User: What surface of the target, a DUF736 family protein, does this 88-residue minibinder cover?

The target is: MATIGTFTSTESGFTGSIRTLALNVKARIVRVETPSDKGPHFRIYAGSVELGAAWQKRSSESDRDYLSVKLDDPSFPAPIYATLAEVDGEEGLQLIWSRPNRD

The starting binder is: GSPEEEREAFRYFIRLTGDPRIARDLLEVYRLARRILRRAKKVSIKELASDLAMLEDDPEMGKFLLRIGFGLSERQARELARRFERLQ

This is the structural model for those sequences.
């Protein structure tokens, strides 16, 4: 797993940055006021560009809410899936990219 | 699952897909998922149905949600997605 961003809460969602070898942007995660049952619950922007979406979920292990995040842009070879969550000992929220596990 | 659980899940699939044929296929996948999760103490019907319904729209997102939210392995998530694809 790798941390690819850091975010802080705002009234409308979250604001922070996303940094990978190919991506270095400030981003806003903005709450959808009336989401459908399938979601998404948030949309993610870099400037005026819609970069992705997020779904609010609850972890049964930690009993805390987290966001499941999809970043998708024509310049990406594939969508990026990540989790936005609090991490013990860290301020704010970490955007954590998970490599697929081998069976 | 119980017959009552499966009726509730089916109602969610109808609401989520708007298509009774797709909802029936997702209910079959739901039954497989419940067998995989048979030892889980508490499974939210709404959360599981929502994640499974995502397999129709975005299978990669659906598999991700199932892994993160229900602790399924990558193989187990692929099995669910494959089952849905074969029913379609």
């Amino acid at each position: 797993m790798a941390t690819i961003g850091t975010f802080t809460s705002t009234e409308s969602g979250f604001t922070g940055s996303i940094r990978t070898l190919a991506l270095n942007v400030k981003a806003r995660i903005v709450r959808v006021e009336t989401p459908s049952d399938k979601g998404p619950h948030f949309r993610i922007y870099a400037g005026s560009v819609e970069l992705g979406a997020a779904w609010q979920k609850r972890s049964s292990e930690s009993d805390r809410d987290y966001l499941s995040v999809k970043l998708d842009d024509p310049s990406f070879p594939a969508p990026i899936y990540a989790t936005l969550a609090e991490v013990d000992g860290e301020e704010g929220l970490q955007l954590i990219w998970s490599r697929p596990n081998r069976d | 699952g119980s017959p009552e659980e499966e009726r509730e899940a089916f109602r969610y699939f109808i609401r989520l897909t708007g298509d009774p044929r797709i909802a029936r296929d997702l209910l079959e996948v739901y039954r497989l998922a419940r067998r995989i999760l048979r030892r889980a103490k508490k499974v939210s019907i709404k959360e599981l149905a929502s994640d499974l319904a995502m397999l129709e729209d975005d299978p990669e997102m659906g598999k991700f949600l199932l892994r993160i939210g229900f602790g399924l392995s990558e193989r187990q998530a692929r099995e669910l997605a494959r089952r849905f694809e074969r029913l379609q």

Expert: It lies across target strands bearing Trp55, Lys57, Tyr66, Ser68, Lys70 and Tyr81, mainly using its third and fourth helices. Its first helix reaches the target loop at Asp37 and Lys38, and its fifth meets the target's Asn101 and Asp103. All structures and binding effects here are computed predictions, not measurements. Each candidate carries mutations in the binder and is compared with the incumbent, the best design so far.

User: How does p.Glu47Gln + p.Asp58Glu fare? Glu47 in helix 3 forms a salt bridge with target Lys57, and loop residue Asp58 with target Lys70.

Expert: It is predicted to weaken binding. No reliable pose emerges, so the cause is uncertain. Removing one charge while shifting another may be too much for this starting interface.

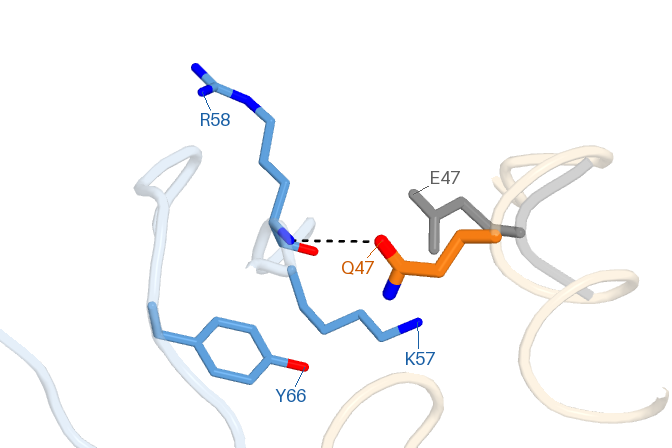
Binder p.Glu47Gln near target Lys57, Arg58 and Tyr66, with the old side chain gray, the new one orange and target residues blue. The close-ups each come from a single predicted structure, whose polar contacts are dashed; some don't hold up in repeat predictions, and the text doesn't count them.

User: And p.Leu16Gly + p.Ser50Ala? Leu16 in helix 1 rests against target Asp37 and Lys38, while Ser50 grazes target Lys57.

Expert: This candidate is inferior by the score, and its placement is unclear. Glycine removes a side chain and tends to loosen helices, which could contribute.

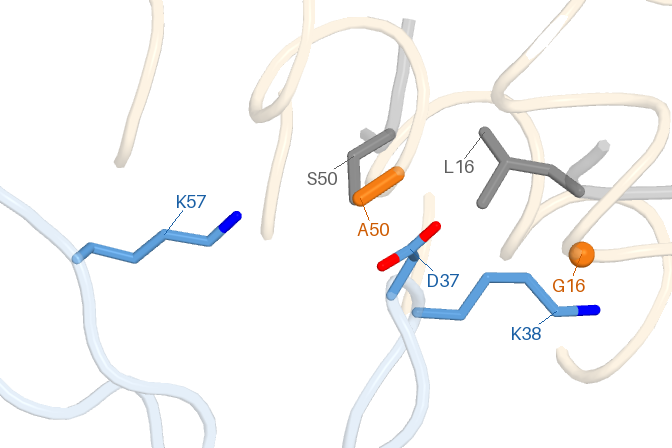
Binder p.Leu16Gly + p.Ser50Ala with target Asp37, Lys38 and Lys57.

User: What about p.Asp51Asn + p.Asp58Asn? These aspartates pair with target Lys57 and Lys70, respectively.

Expert: Binding is predicted to weaken, with no dependable model of the complex. Asparagine keeps the size but lacks the charge, so reduced attraction to the lysines is a plausible cause.

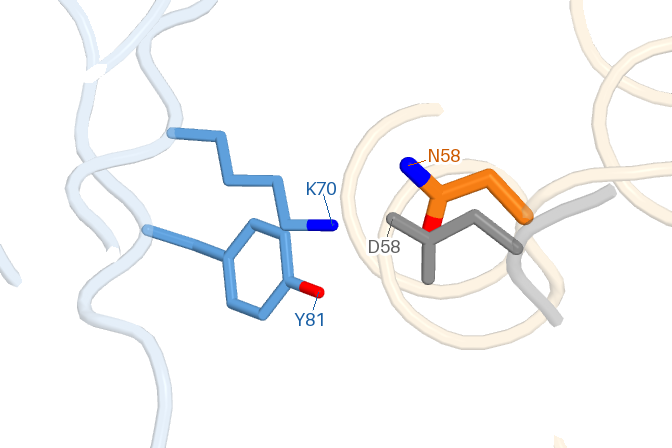
Binder p.Asp58Asn with target Lys70 and Tyr81.

User: Take p.Ser50Asn + p.Arg75Lys. Ser50 is at the edge of target Lys57, and Arg75 in helix 5 makes a salt bridge and backbone hydrogen bond with target Asp103.

Expert: The pair is inferior by the score and docks uncertainly. Lysine stays positive but may not reproduce arginine's forked hydrogen bonding, though Asn50 could equally be responsible.

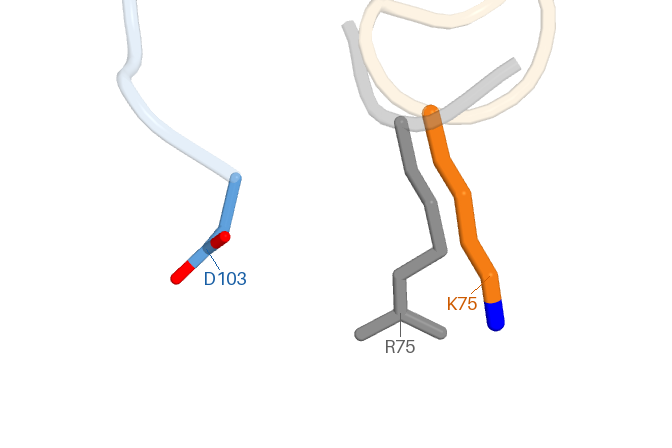
Binder p.Arg75Lys with target Asp103.

User: What happens with p.Met61Tyr + p.Phe64Leu in helix 4? Both residues contact target Ser68 and Tyr81, with Met61 also reaching Trp55 and Phe64 reaching Ala82.

Expert: They are predicted to weaken binding greatly. Without a trustworthy pose, one can only suspect that losing the phenyl ring while reshaping its neighbor spoils the central packing.

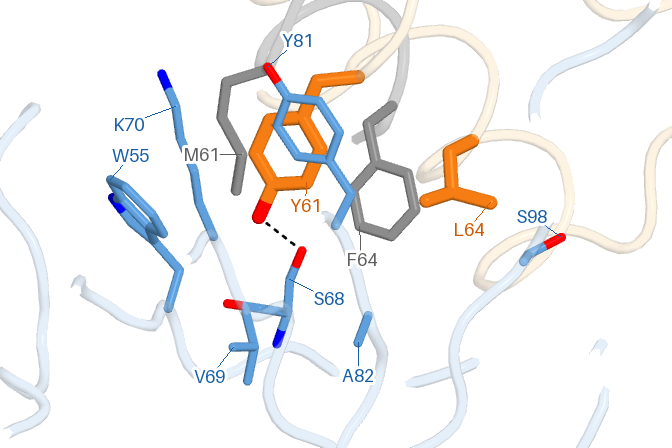
Binder p.Met61Tyr + p.Phe64Leu near target Trp55, Ser68, Tyr81 and Ala82.

User: How about p.Glu47Thr + p.Asp51Glu? Both original acids pair with target Lys57.

Expert: That is inferior by the score, and the contacts cannot be read reliably. Threonine is uncharged and a poor helix former, while the longer glutamate may misplace the remaining charge.

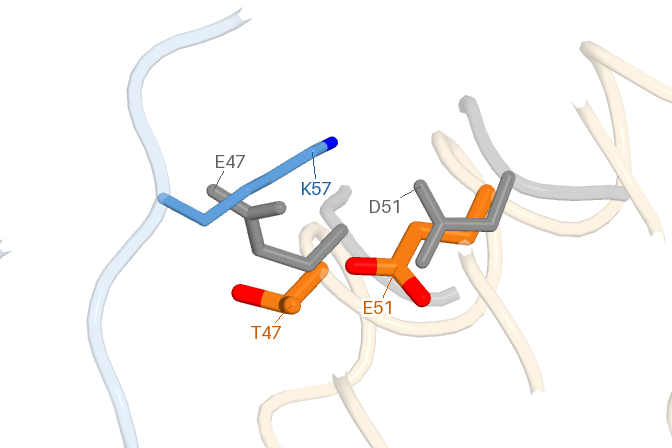
Binder p.Glu47Thr + p.Asp51Glu with target Lys57.

User: And p.Glu60His + p.Ser73Leu + p.Arg75Ala? Glu60 lies against target Tyr81, loop residue Ser73 brushes target Asp103, and Arg75 pairs with that aspartate.

Expert: The combination is predicted to weaken binding sharply, leaving the binder's position unresolved. Alanine cannot form the salt bridge, a possible cause among three changes.

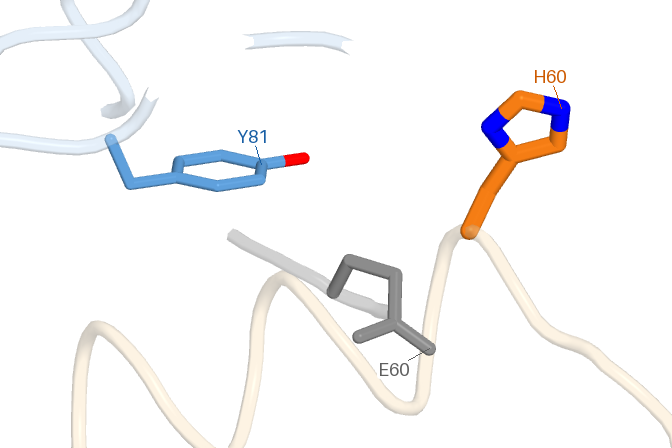
Binder p.Glu60His, laid onto the incumbent's pose, with target Tyr81.

User: What of p.Ile68Leu + p.Glu74Ile? Ile68 in helix 4 contacts target Tyr66, and Glu74 in helix 5 contacts target Asn101.

Expert: It is far inferior by the score, with no credible pose. Leucine might fit the tyrosine differently, or bulky, nonpolar isoleucine might suit the polar target tail poorly.

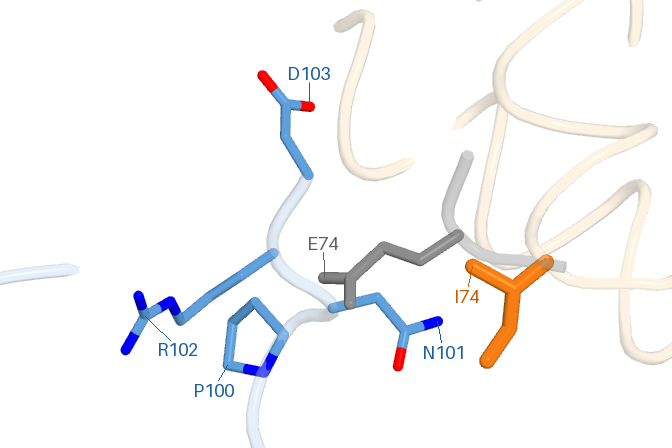
Binder p.Glu74Ile with target Pro100, Asn101, Arg102 and Asp103.

User: Consider p.Ala53Tyr + p.Met61Leu. Ala53 in helix 3 skims target Lys38, and Met61 sits against target Trp55, Ser68 and Tyr81.

Expert: These are predicted to weaken binding, and the arrangement is uncertain. Tyrosine may crowd its surroundings, or branched leucine may lack methionine's reach.

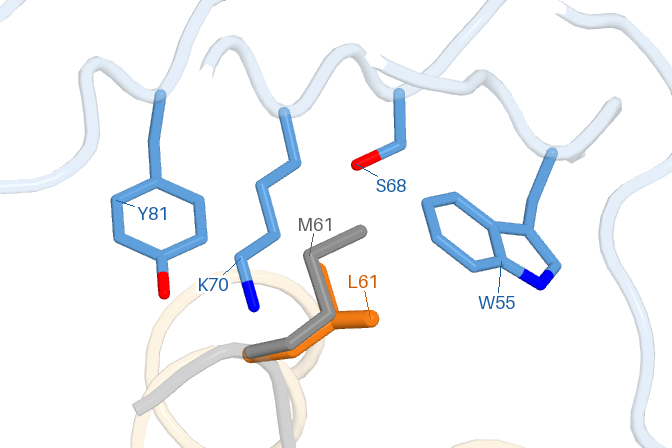
Binder p.Met61Leu with target Trp55, Ser68, Lys70 and Tyr81.

User: How does p.Val43Ile + p.Asp58Glu + p.Leu65Asp do? Loop residue Val43 has no lasting target contact, Asp58 pairs with target Lys70, and Leu65 in helix 4 leans on target Lys57.

Expert: It is superior by the score, and all three mutations enter the incumbent. Ile43 stays clear and Glu58 keeps the salt bridge. Asp65 still touches target Lys57 and adds a hydrogen bond to target Ser68, suggesting that an acid suits this polar spot, though its effect is not isolated. Binder Ser50 gains a hydrogen bond to target Lys57, while binder Arg15 and Leu16 lose their target loop contacts.

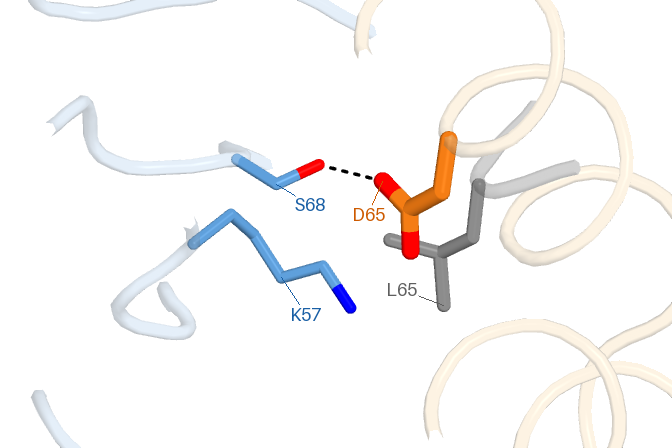
Binder p.Leu65Asp with target Lys57 and Ser68.

User: What about p.Gly69Ser + p.Phe70Arg, also in helix 4? Gly69 shares a backbone-to-backbone hydrogen bond with target Ser60, and Phe70 rests on that serine.

Expert: They are predicted to weaken binding severely, and no pose is convincing. Such a close backbone approach may leave no room for a side chain at 69, and arginine could also disrupt packing.

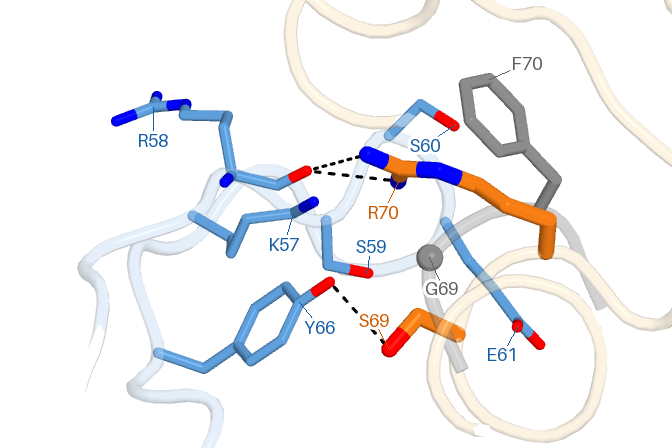
Binder p.Gly69Ser + p.Phe70Arg near target Lys57, Ser59, Ser60, Glu61 and Tyr66.

User: And p.Ile43Leu + p.Glu60Met + p.Phe70Leu? Ile43 has no regular partner, Glu60 contacts target Tyr81, and Phe70 contacts target Ser60.

Expert: This one is inferior by the score. Met60 keeps the tyrosine contact, but Leu43 and Leu70 only graze the target's Ser60 loop. Binder Glu47 loses its salt bridge to target Lys57 as binder Asp65 gains one. Looser packing at the loop may explain the decline.

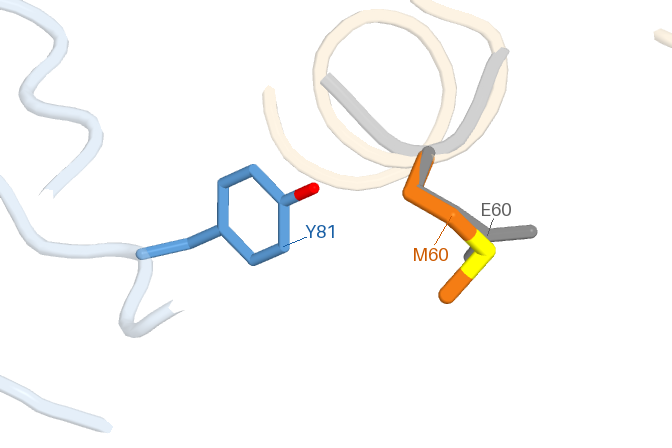
Binder p.Glu60Met with target Tyr81.

User: Take p.Ala40Leu + p.Met61Trp. Loop residue Ala40 makes no consistent target contact, while Met61 now touches target Trp55, Ser68, Val69, Lys70 and Tyr81.

Expert: The pair is predicted to strengthen binding and is carried forward. Trp61 extends the packing to target Ala53 and Ala54 and hydrogen-bonds to target Ser68. Its broad ring and NH plausibly suit this partly aromatic, partly polar patch. Leu40 brushes target Glu61 and may share the credit, and binder Arg15 and Leu16 return to target Asp37.

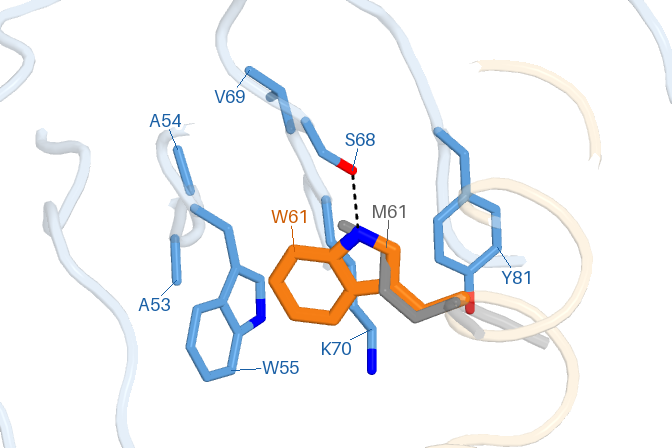
Binder p.Met61Trp with target Ala53, Ala54, Trp55, Ser68, Val69, Lys70 and Tyr81.

User: What happens with p.Glu60Gly + p.Ile68Asn? Glu60 lies on target Tyr81, and Ile68 on target Tyr66 and Thr83.

Expert: The result is far inferior by the score, without a reliable pose. Both replacements offer less packing surface and favor helices poorly, so helix 4 may suffer.

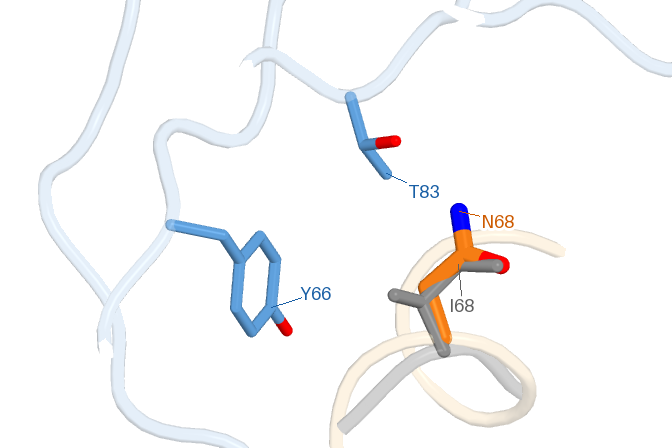
Binder p.Ile68Asn, laid onto the incumbent's pose, with target Tyr66 and Thr83.

User: How about p.Glu74Ala + p.Arg78Glu in helix 5? Glu74 touches target Asn101, and Arg78 forms a salt bridge with target Asp103.

Expert: Predicted binding is essentially unchanged, so the incumbent stays. Ala74 only skims target Asp103, and Glu78 has no stable partner. These contacts seem dispensable, or are offset by new backbone hydrogen bonds from binder Ser44 and Glu47 to target Ser60 and Lys57.

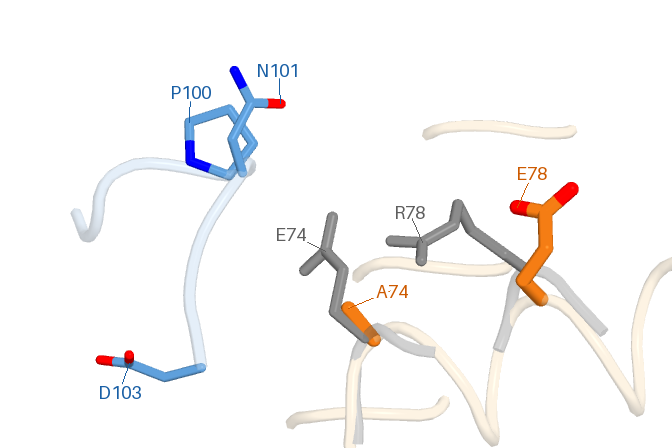
Binder p.Glu74Ala + p.Arg78Glu with target Pro100, Asn101 and Asp103.

User: And p.Tyr12Ile + p.Glu74Asp? Tyr12 in helix 1 has no persistent target contact, and Glu74 rests on target Asn101.

Expert: It is superior by the score, and both mutations are kept. Ile12 stays off the interface, Asp74 retains the asparagine contact, and binder Ile68 gains a backbone hydrogen bond to target Ser59. The mutated residues' own contacts do not explain the gain.

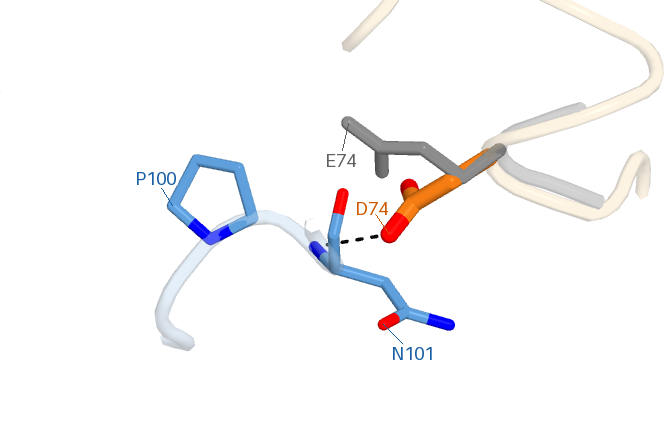
Binder p.Glu74Asp with target Pro100 and Asn101.

User: What of p.Glu47Gln + p.Ile68His? Glu47 pairs with target Lys57, while Ile68 contacts target Tyr66 and Thr83 and makes that bond to Ser59.

Expert: This is predicted to strengthen binding and becomes the incumbent. Gln47 still lies against target Lys57 but trades the salt bridge for a hydrogen bond to target Arg58's backbone. His68 keeps the Tyr66 and Thr83 packing, and binder Gly69 gains a hydrogen bond to target Ser60 while losing one to Glu61. Gln47 appeared in an inferior candidate earlier, so context seems to matter. Perhaps binder Asp65 now supplies enough charge beside the lysine.

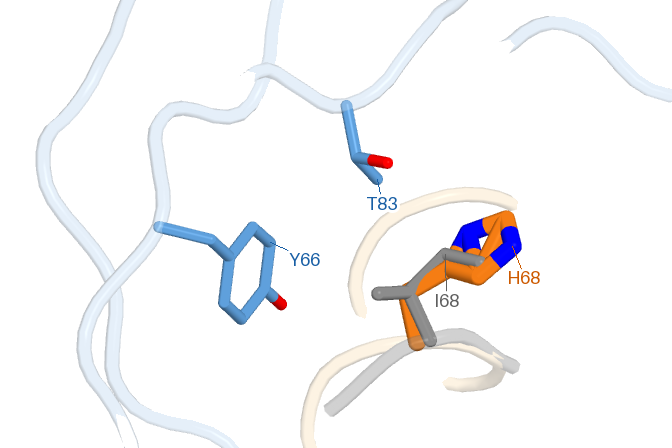
Binder p.Ile68His with target Tyr66 and Thr83.

User: Consider p.Asp65Asn + p.Gly69His. Asp65 pairs with target Lys57 and hydrogen-bonds to target Ser68, while Gly69's backbone bonds to target Ser60 and Tyr66.

Expert: Binding is predicted to weaken drastically, and the placement is unreliable. Asparagine forfeits the salt bridge, and histidine may obstruct the close backbone approach. Either could account for the loss.

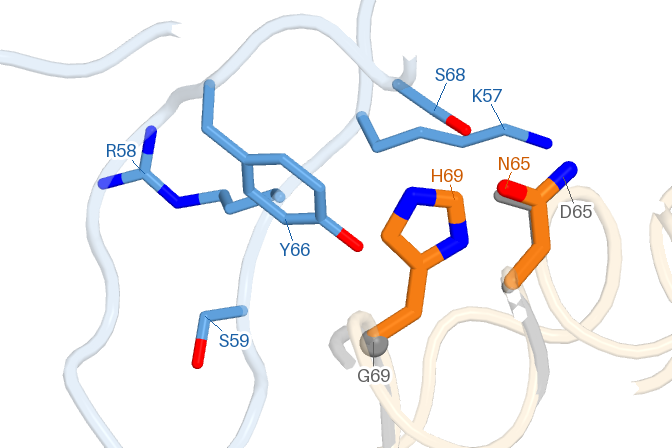
Binder p.Asp65Asn + p.Gly69His, laid onto the incumbent's pose, near target Lys57, Ser59, Tyr66 and Ser68.

User: How does p.Trp61Met + p.His68Gln fare? Trp61 contacts target Ala53, Trp55, Lys70 and Tyr81 and hydrogen-bonds to Ser68, while His68 lies on target Tyr66 and Thr83.

Expert: It is about level by the score, and the incumbent remains. Met61 gives up target Ala53 and the Ser68 bond but keeps the rest. Gln68 touches target Tyr66 and hydrogen-bonds to Thr83, which may compensate. Tryptophan therefore does not look essential.

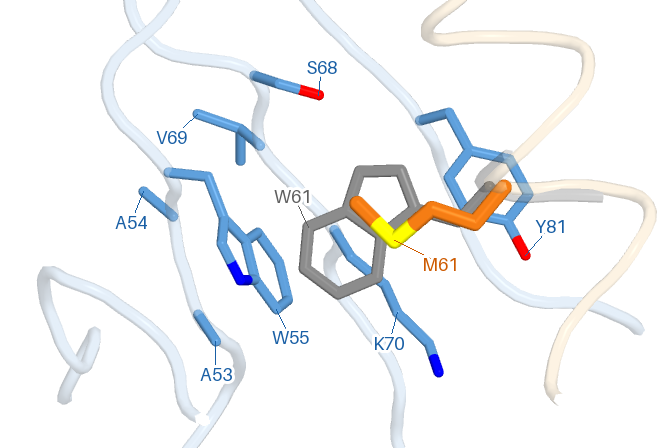
Binder p.Trp61Met with target Ala53, Trp55, Ser68, Lys70 and Tyr81.

User: Which design is best overall?

Expert: The one carrying p.Tyr12Ile + p.Ala40Leu + p.Val43Ile + p.Glu47Gln + p.Asp58Glu + p.Met61Trp + p.Leu65Asp + p.Ile68His + p.Glu74Asp. It is far superior to the start by the score, with a confidently modelled interface.

Its sequence is: GSPEEEREAFRIFIRLTGDPRIARDLLEVYRLARRILRRLKKISIKQLASDLAMLEDEPEWGKFDLRHGFGLSDRQARELARRFERLQ

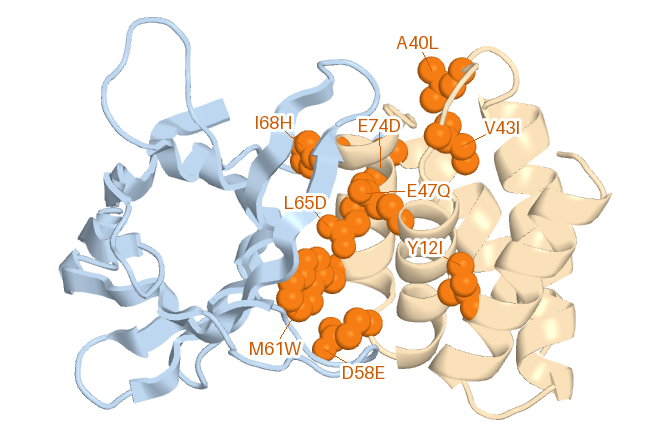
The final complex, with the target pale blue, the binder pale orange and side chains that differ from the start as orange spheres.

User: So what does this target want from a binder?

Expert: The predictions favor an interface centered on helix 4, although mutations always came in groups, so individual preferences are inferences. Binder position 61 suits tryptophan or methionine against target Trp55 and Tyr81, with Phe64 alongside on target Tyr81, Ala82 and Thr83. At binder position 68, histidine or glutamine can cover target Tyr66 and reach Thr83, while Gly69 lets the backbone meet target Ser60.

Around that center, they favor binder acids at 51 and 65 facing target Lys57 and at 58 facing target Lys70. Binder Gln47 can engage the target backbone. At the edges, binder Arg15 and Leu16 meet target Asp37, and binder Arg75 pairs with target Asp103.

They argue against neutralizing those acids, adding a side chain at binder position 69, putting glycine at 16 or 60, or replacing Phe64, Phe70 or Arg75. Every candidate with one of those changes is predicted to weaken binding.